Engineer: The target is a bacterial CopG family transcriptional regulator: MEQRIGIVAIIIDRPASVADVNLILHEHADLIVGRMGLPKAAPGIAVISLVVLGYQDKISSLSGKLGQVSGVVCNTVYSKHRVDA
The starting antibody Fv is: VH: DVQLQESGPSLVKPSQTLSLTCSVTGDSITNHRWSWIRKFPGNRLEYMGFVYSEEDINYNPSLKSRISITRDTSKNQYYLDLNSVTTEDTATYYCANLLKGYWGQGTLVTVSA VL: DIVLTQSPATLSVTPGNSVSLSCRASQSVIDLLHWYQQKSHESPRLLIKYASSRMSGIPSRFSGSGSGTDFTLSINSVETEDFGMYFCQQVYSYPYTFGGGTKLEIK

The two are predicted to dock like this:
């Protein structure tokens, strides 16, 4: 099994959802090699960008959980290159 | 504390529209996705769909031509409309916030001539 | 649709004993699976989110495990209040689906 490197883009249009998002990110901290957050990227809009490294199923679990939070849109872009653990 | 309460008719005739209301107290309906789930005789549960906004609505494909889930934020209520019902639509209907685990008490709707 | 098969359909147990309830998915749902309890004349109660995360207020005797297609709800030292129906639900893809349930009853 090979690990993937990717970027997870998270747009939050409900400020009350930021706490739920952060809890999910904390639970998956082992996947996150870098993050950038803008709590007010626009009025009422927060943005988080993650650099992730991990197995596909683990990254998919993270993005699946994020997508269930109300007011959250989440997309992942993967590198075409694979990384051996 | 968040509470959900279903209301509507307990008896609907075949070919009519089943219409239910979920009244929410303790939270604003604008904060979450709100779902309808039904439980058939014999304990089978079926997810029917959710509403969050006009651009974030989901319906079970098996019901897509017949179902509408809407909301009224001024009344803090959301609604189920199920068209062209048959006796196979007899079930207990629940409103729910699936992510937080909040469920109404359920209302039995019987479809009978 | 993803089919969830729960087994056994009925499980008879003496209070104080431990039990395991099975849920098998027709395809991988990763860990995006929830467990519910429903007692007679009550609405479903969410016990476990995401295969293993116990909800606040749920006794520690309840635990969940598994990923992919095979999931287990374990109840250590069953109490009389635990009798009722148990359902699994996948939240991997729409439409969300539920298992057929396991009835936990007193032996």
């Amino acid at each position: 099994m090979e690990q993937r490197i990717g970027i997870v883009a998270i747009i939050i249009d409900r400020p009350a959802s930021v706490a739920d998002v952060n809890l999910i990110l904390h639970e998956h901290a082992d996947l996150i090699v870098g993050r950038m957050g803008l709590p007010k990227a626009a009025p009422g809009i927060a943005v988080i960008s993650l650099v992730v490294l991990g197995y596909q199923d683990k990254i998919s679990s993270l993005s699946g959980k994020l997508g269930q939070v109300s007011g959250v849109v989440c997309n992942t872009v993967y590198s075409k290159h694979r990384v051996d653990a | 504390d968040v509470q959900l309460q279903e209301s509507g008719p307990s008896l609907v005739k075949p070919s009519q529209t089943l219409s239910l209301t979920c009244s929410v107290t303790g939270d604003s309906i604008t904060n979450h996705r709100w779902s309808w789930i039904r439980k058939f005789p014999g304990n089978r549960l079926e997810y029917m769909g959710f509403v969050y906004s006009e651009e974030d609505i989901n319906y079970n494909p098996s019901l897509k031509s017949r179902i509408s889930i809407t909301r009224d934020t001024s009344k803090n209520q959301y609604y189920l409309d199920l068209n062209s019902v048959t006796t196979e639509d007899t079930a207990t209907y629940y409103c729910a916030n699936l992510l937080k685990g909040y469920w109404g008490q359920g209302t039995l709707v019987t479809v009978s001539a | 649709d993803i089919v969830l098969t729960q087994s056994p359909a009925t499980l008879s147990v003496t209070p104080g004993n431990s039990v395991s309830l099975s849920c098998r998915a027709s395809q991988s749902v990763i860990d995006l699976l929830h467990w519910y309890q429903q007692k007679s004349h009550e609405s479903p109660r969410l016990l476990i989110k995401y295969a293993s995360s116990r909800m606040s207020g749920i006794p520690s005797r309840f635990s969940g495990s598994g990923s992919g297609t095979d999931f287990t709800l374990s109840i250590n030292s069953v109490e009389t209040e635990d009798f009722g129906m148990y359902f699994c639900q996948q939240v991997y893809s729409y439409p969300y689906t539920f298992g057929g349930g396991t009835k936990l009853e007193i032996k």
Where does it sit?

Analyst: Against helical residues Ala16, Ser17, Asp20, Asp57, Ser60, Ser61, Gly64, Lys65, Gly67 and Gln68, and loop residues Arg14, Val69, Ser70 and Gly71. Target residues have no prefix; H: and L: mark the antibody's heavy and light chains, each numbered sequentially. Every structure and binding verdict here is a prediction, not a measurement.

Engineer: The first round is L:p.Tyr50Trp, in CDR-L2. What happens?

Analyst: It is computed to be neutral, so the start remains the working design. Tyrosine lies against Lys65 and Gln68 and hydrogen-bonds to the latter. Tryptophan keeps Lys65 but trades Gln68 for Ile24, while H:Leu99 picks up Val69. Either aromatic ring seems acceptable.

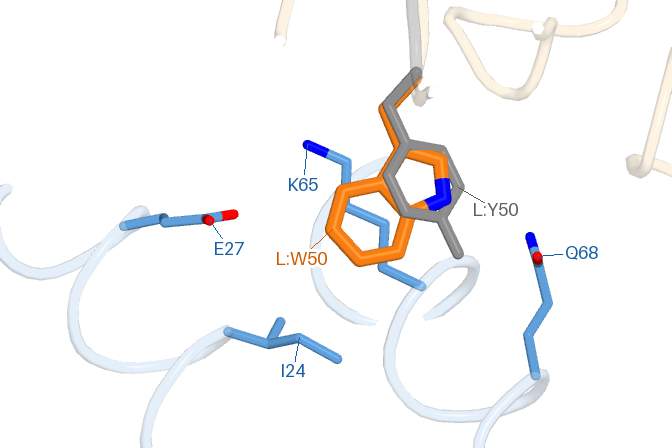
L:p.Tyr50Trp near Ile24, Lys65 and Gln68, with the old side chain gray, the new one orange and target residues blue. Here and below, any dashes link polar atoms that lie close in one sampled model; the text counts only contacts that most of the models share.

Engineer: What about H:p.Lys100Arg in CDR-H3 with L:p.Asp31Glu in CDR-L1?

Analyst: The pair is computed to be unfavorable and is dropped. H:Lys100 forms a salt bridge with Asp20; L:Asp31 forms one with Lys65 and hydrogen-bonds to Ser61. The variant has no reliable placement. Both charges are preserved, so longer side chains may be the problem, but neither substitution can be singled out.

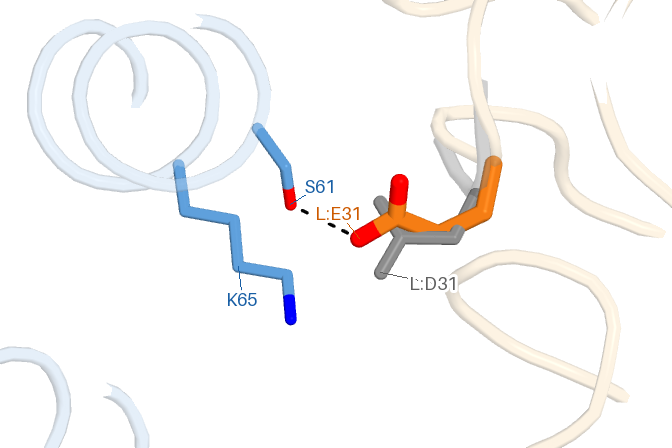
L:p.Asp31Glu beside Ser61 and Lys65.

Engineer: And H:p.Lys100Tyr with L:p.Ile30Leu, in CDR-L1?

Analyst: This combination is computed to be favorable and becomes the working design. Tyrosine replaces the Asp20 salt bridge with a hydrogen bond. Leucine keeps isoleucine's contact with Asp57 and Ser60 but leaves Ser61. Credit cannot be divided, though Asp20 apparently does not require a charged partner.

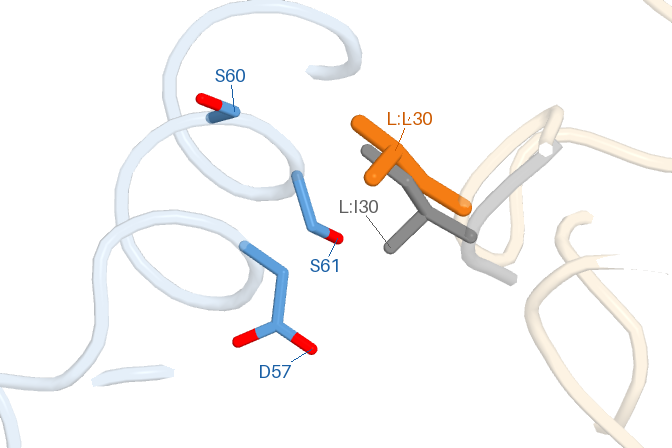
L:p.Ile30Leu with Asp57, Ser60 and Ser61.

Engineer: How does L:p.Tyr50Arg fare?

Analyst: It is computed to be strongly unfavorable, and tyrosine stays. In the working design that ring rests against Lys65; with arginine, the complex cannot be modelled with confidence. Removing the ring and putting a positive charge beside a lysine are both plausible costs.

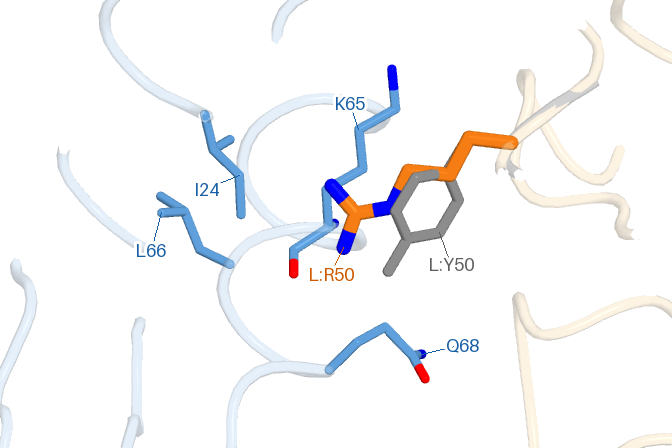
L:p.Tyr50Arg laid onto the earlier design's pose, near Ile24, Lys65, Leu66 and Gln68.

Engineer: What does H:p.Tyr52Arg do in CDR-H2?

Analyst: That substitution is computed to be markedly unfavorable and is discarded. Tyrosine covers Ser70 and Gly71, whereas arginine hydrogen-bonds to the Val72 backbone. H:His32 gains Ser70, and H:Asn31 gains a backbone bond to Gly71 but loses its hydrogen bonds and packing with Arg14. A positive charge may be unwelcome near that target arginine.

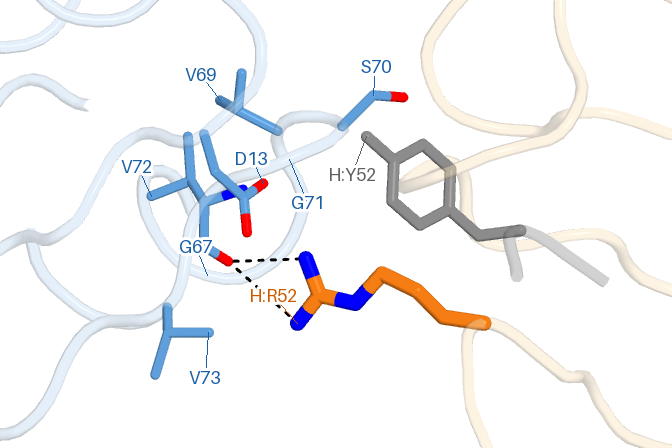
H:p.Tyr52Arg among Asp13, Ser70, Gly71 and Val72.

Engineer: Next, H:p.Tyr100Asn with L:p.Tyr50Glu?

Analyst: Together they are computed to be very unfavorable, so neither is kept. The tyrosines provide the Asp20 hydrogen bond and the packing against Lys65, and without them no dependable arrangement emerges. Glutamate could in principle pair with lysine, but losing two rings at once obscures which change matters.

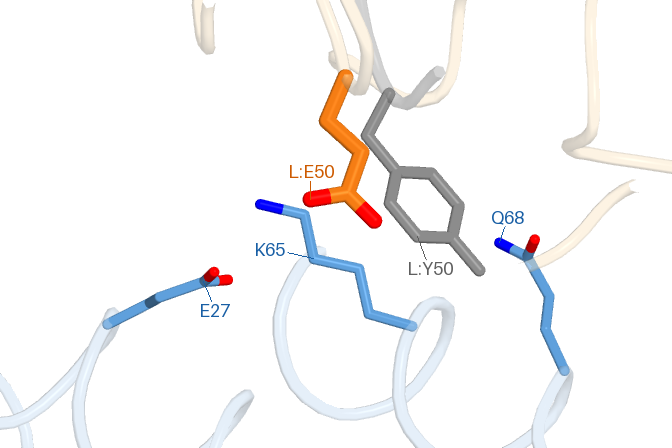
L:p.Tyr50Glu near Glu27, Lys65 and Gln68.

Engineer: What of H:p.Tyr100Trp with L:p.Tyr96Asn, in CDR-L3?

Analyst: The result is computed to be unfavorable, leaving the working design unchanged. Tryptophan lacks tyrosine's hydroxyl and only grazes Asp20. L:Tyr96 hydrogen-bonds to Gln68, while the shorter asparagine makes no lasting contact. H:Leu99 gains Gln68, but either lost hydrogen bond might outweigh that.

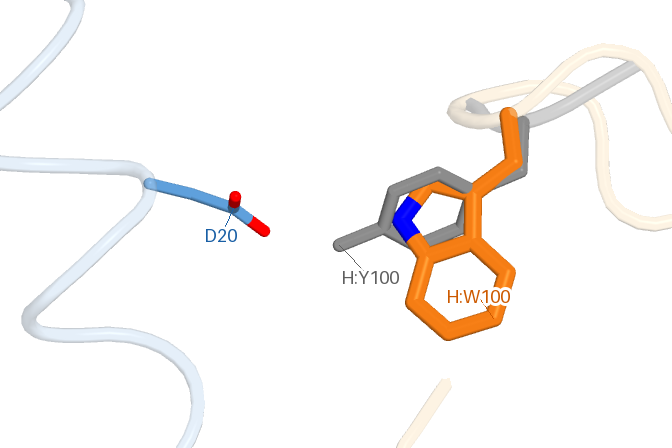
H:p.Tyr100Trp beside Asp20.

Engineer: And H:p.Asn31Glu, in CDR-H1?

Analyst: Its effect is computed to be neutral, and asparagine stays. Glutamate retains the backbone hydrogen bond and packing with Arg14, and turns the side-chain hydrogen bond into a salt bridge. The cost of stripping water from the new charge may cancel the benefit.

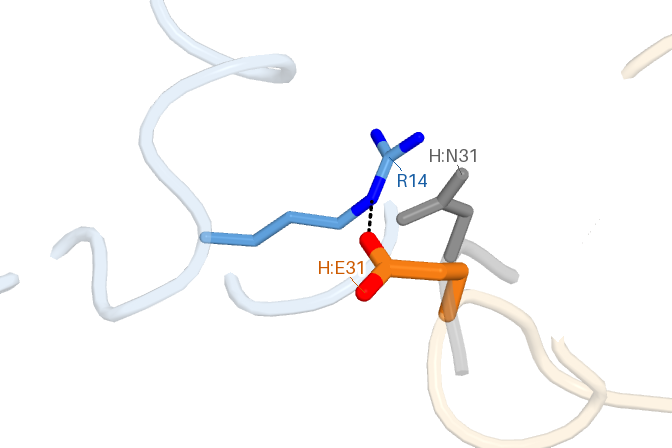
H:p.Asn31Glu beside Arg14.

Engineer: What happens with L:p.Asp31Gly?

Analyst: This is computed to be heavily unfavorable and is not kept. Glycine has no side chain to bond with Ser61 or pair with Lys65, and the model finds no convincing fit. As a lone substitution, it suggests that the aspartate is an anchor, although added loop flexibility could also contribute.

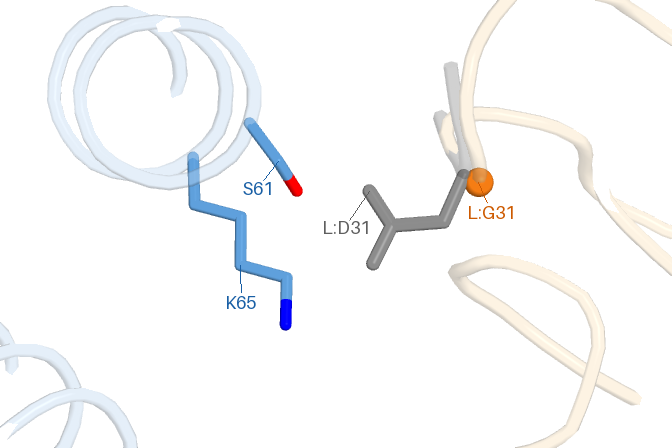
L:p.Asp31Gly with Ser61 and Lys65.

Engineer: How about H:p.Arg33Tyr, in CDR-H1, with L:p.Tyr50Glu?

Analyst: The round is computed to be strongly unfavorable, and both are dropped. H:Arg33 hydrogen-bonds to the Gly67 backbone and, through its own backbone, to Ser70; L:Tyr50 lies against Lys65. The variant's position is uncertain. Tyrosine cannot mimic arginine's several hydrogen-bond donors, but the glutamate appears in an earlier setback too and could be responsible alone.

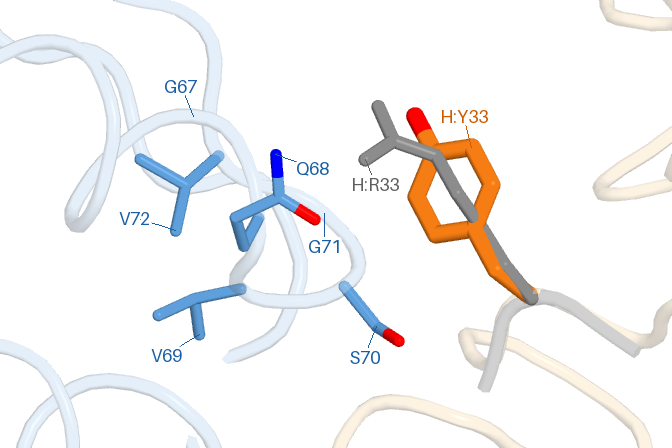
H:p.Arg33Tyr laid onto the earlier design's pose, near Gly67, Gln68 and Ser70.

Engineer: What does H:p.Tyr52Asp give?

Analyst: It is computed to be strongly favorable and joins the working design. Where tyrosine simply packs, aspartate forms a salt bridge with Arg14 and hydrogen-bonds to Ser70 and the Gly71 backbone, still nestling against Ser70. H:Asn31 shifts from Arg14 to Ala16, H:Arg33 gains Gln68, and H:Leu99 gains Val69. H:Asn31 also leaves Arg14 when this position is arginine, so the likely difference is a short, negative side chain that satisfies both Arg14 and the loop.

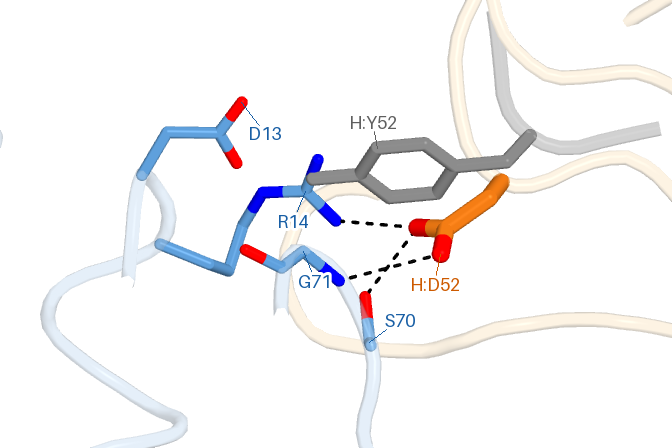
H:p.Tyr52Asp with Arg14, Ser70 and Gly71.

Engineer: Now H:p.Arg33Asn with L:p.Tyr50Ile?

Analyst: These are computed to be sharply unfavorable and are set aside. By now H:Arg33 bonds to the backbone of Gly67 and Gln68, and L:Tyr50 touches Lys65 and again hydrogen-bonds to Gln68. No trustworthy complex is predicted for the variant. Asparagine may lack the reach and isoleucine the flat face, but their effects are inseparable.

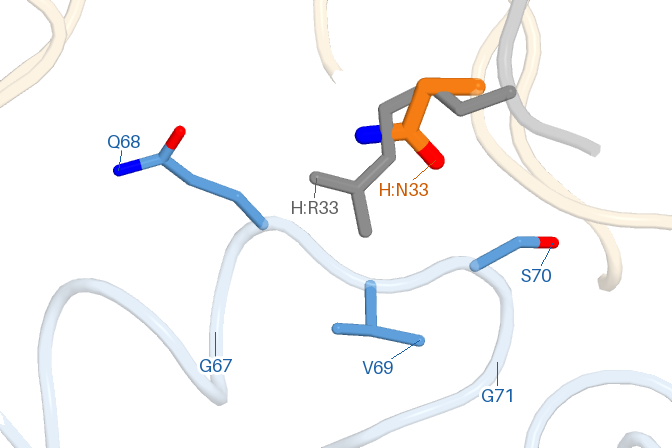
H:p.Arg33Asn laid onto the earlier design's pose, near Gly67, Gln68 and Ser70.

Engineer: And L:p.His34Tyr, in CDR-L1?

Analyst: The substitution is computed to be neutral, so histidine remains. It only brushes Gln68, whereas the longer tyrosine makes a hydrogen bond there. The contacts do not explain why this brings no gain.

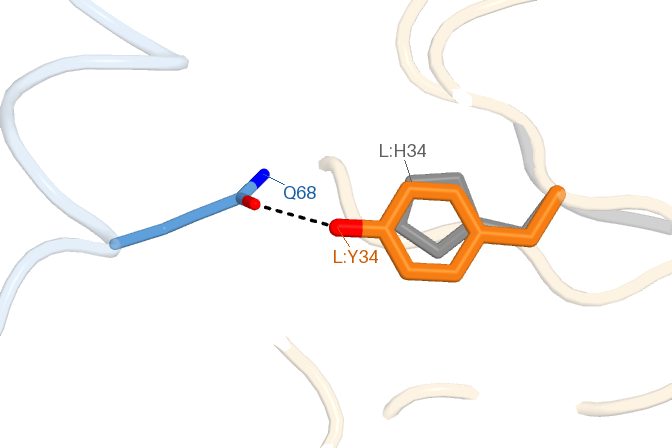
L:p.His34Tyr beside Gln68.

Engineer: What about H:p.Asp52Tyr with L:p.Tyr96Leu?

Analyst: That pairing is computed to be very unfavorable and is not carried forward. Tyrosine covers Ser70 and Gly71 and bonds to Asp13, but aspartate's salt bridge and loop hydrogen bonds disappear. H:Asn31 returns from Ala16 to Arg14, H:Arg33 stops packing against Gln68, and H:Leu99 loses Val69. At L:96, a faint Gln68 contact gives way to nothing stable. Since H:52 has a large effect by itself, its reversal probably dominates.

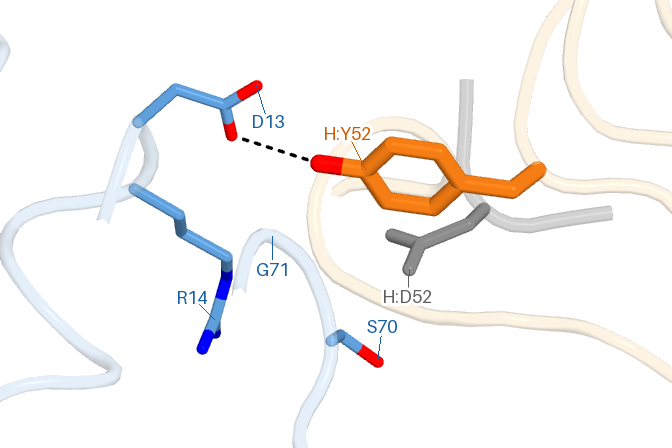
H:p.Asp52Tyr with Asp13, Arg14, Ser70 and Gly71.

Engineer: How does H:p.Leu99Phe, in CDR-H3, do with L:p.Tyr96His?

Analyst: The two are computed to be favorable, and both enter the working design. Leucine touches only Val69, while phenylalanine spans Asp20, Gln68 and Val69. Histidine has no persistent contact in place of tyrosine's marginal one, and L:Tyr50 lets go of Gln68. The broader ring plausibly fills the space better, though neither substitution appears alone.

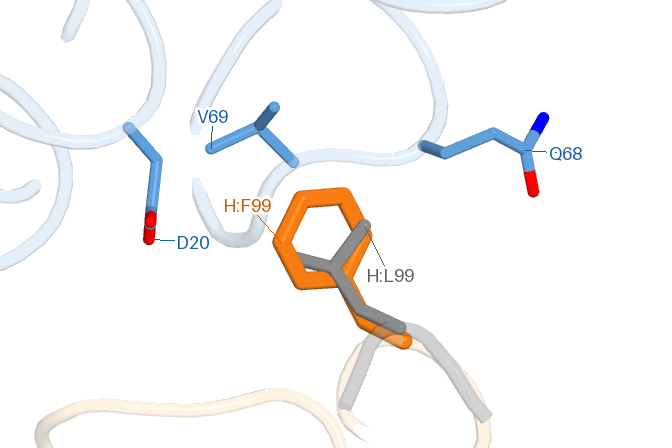
H:p.Leu99Phe against Asp20, Gln68 and Val69.

Engineer: Which design is best overall?

Analyst: The one carrying H:p.Tyr52Asp, H:p.Leu99Phe, H:p.Lys100Tyr, L:p.Ile30Leu and L:p.Tyr96His. It is computed to be far more favorable than the start, with a confidently predicted interface. Its sequence is: VH: DVQLQESGPSLVKPSQTLSLTCSVTGDSITNHRWSWIRKFPGNRLEYMGFVDSEEDINYNPSLKSRISITRDTSKNQYYLDLNSVTTEDTATYYCANLFYGYWGQGTLVTVSA VL: DIVLTQSPATLSVTPGNSVSLSCRASQSVLDLLHWYQQKSHESPRLLIKYASSRMSGIPSRFSGSGSGTDFTLSINSVETEDFGMYFCQQVYSYPHTFGGGTKLEIK

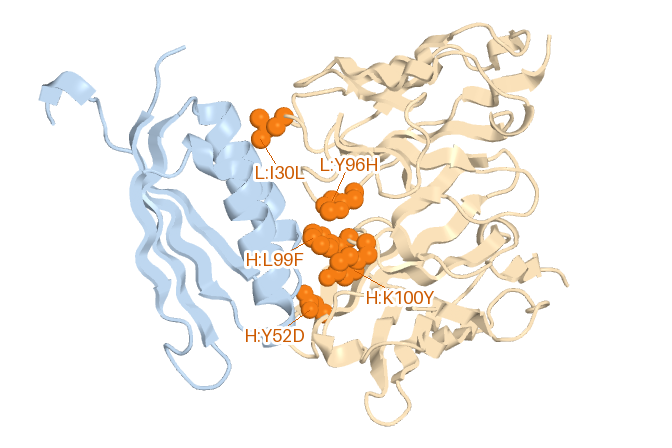
The whole final complex, with the target pale blue, the binder pale orange and side chains that differ from the start as orange spheres.

Engineer: So what does this target want from a binder?

Analyst: The predictions most clearly favor two short acidic side chains: H:Asp52 for Arg14, Ser70 and Gly71, and L:Asp31 for Lys65 and Ser61. They also favor an aromatic ring at L:50 against Lys65.

On evidence from paired substitutions only, they favor H:Phe99 over Gln68 and Val69, H:Tyr100 bonding to Asp20, L:Leu30 against Asp57 and Ser60, and keeping H:Arg33 for the Gly67 backbone. L:Leu32, against Gly64 and Lys65, and L:Val91, at Gln68, also contribute contacts but are never varied.

They disfavor arginine at H:52 or L:50, near the target's own positive charges, and glycine at L:31. An added salt bridge at H:31 or hydrogen bond at L:34 brings no predicted gain, so a new contact alone is not enough.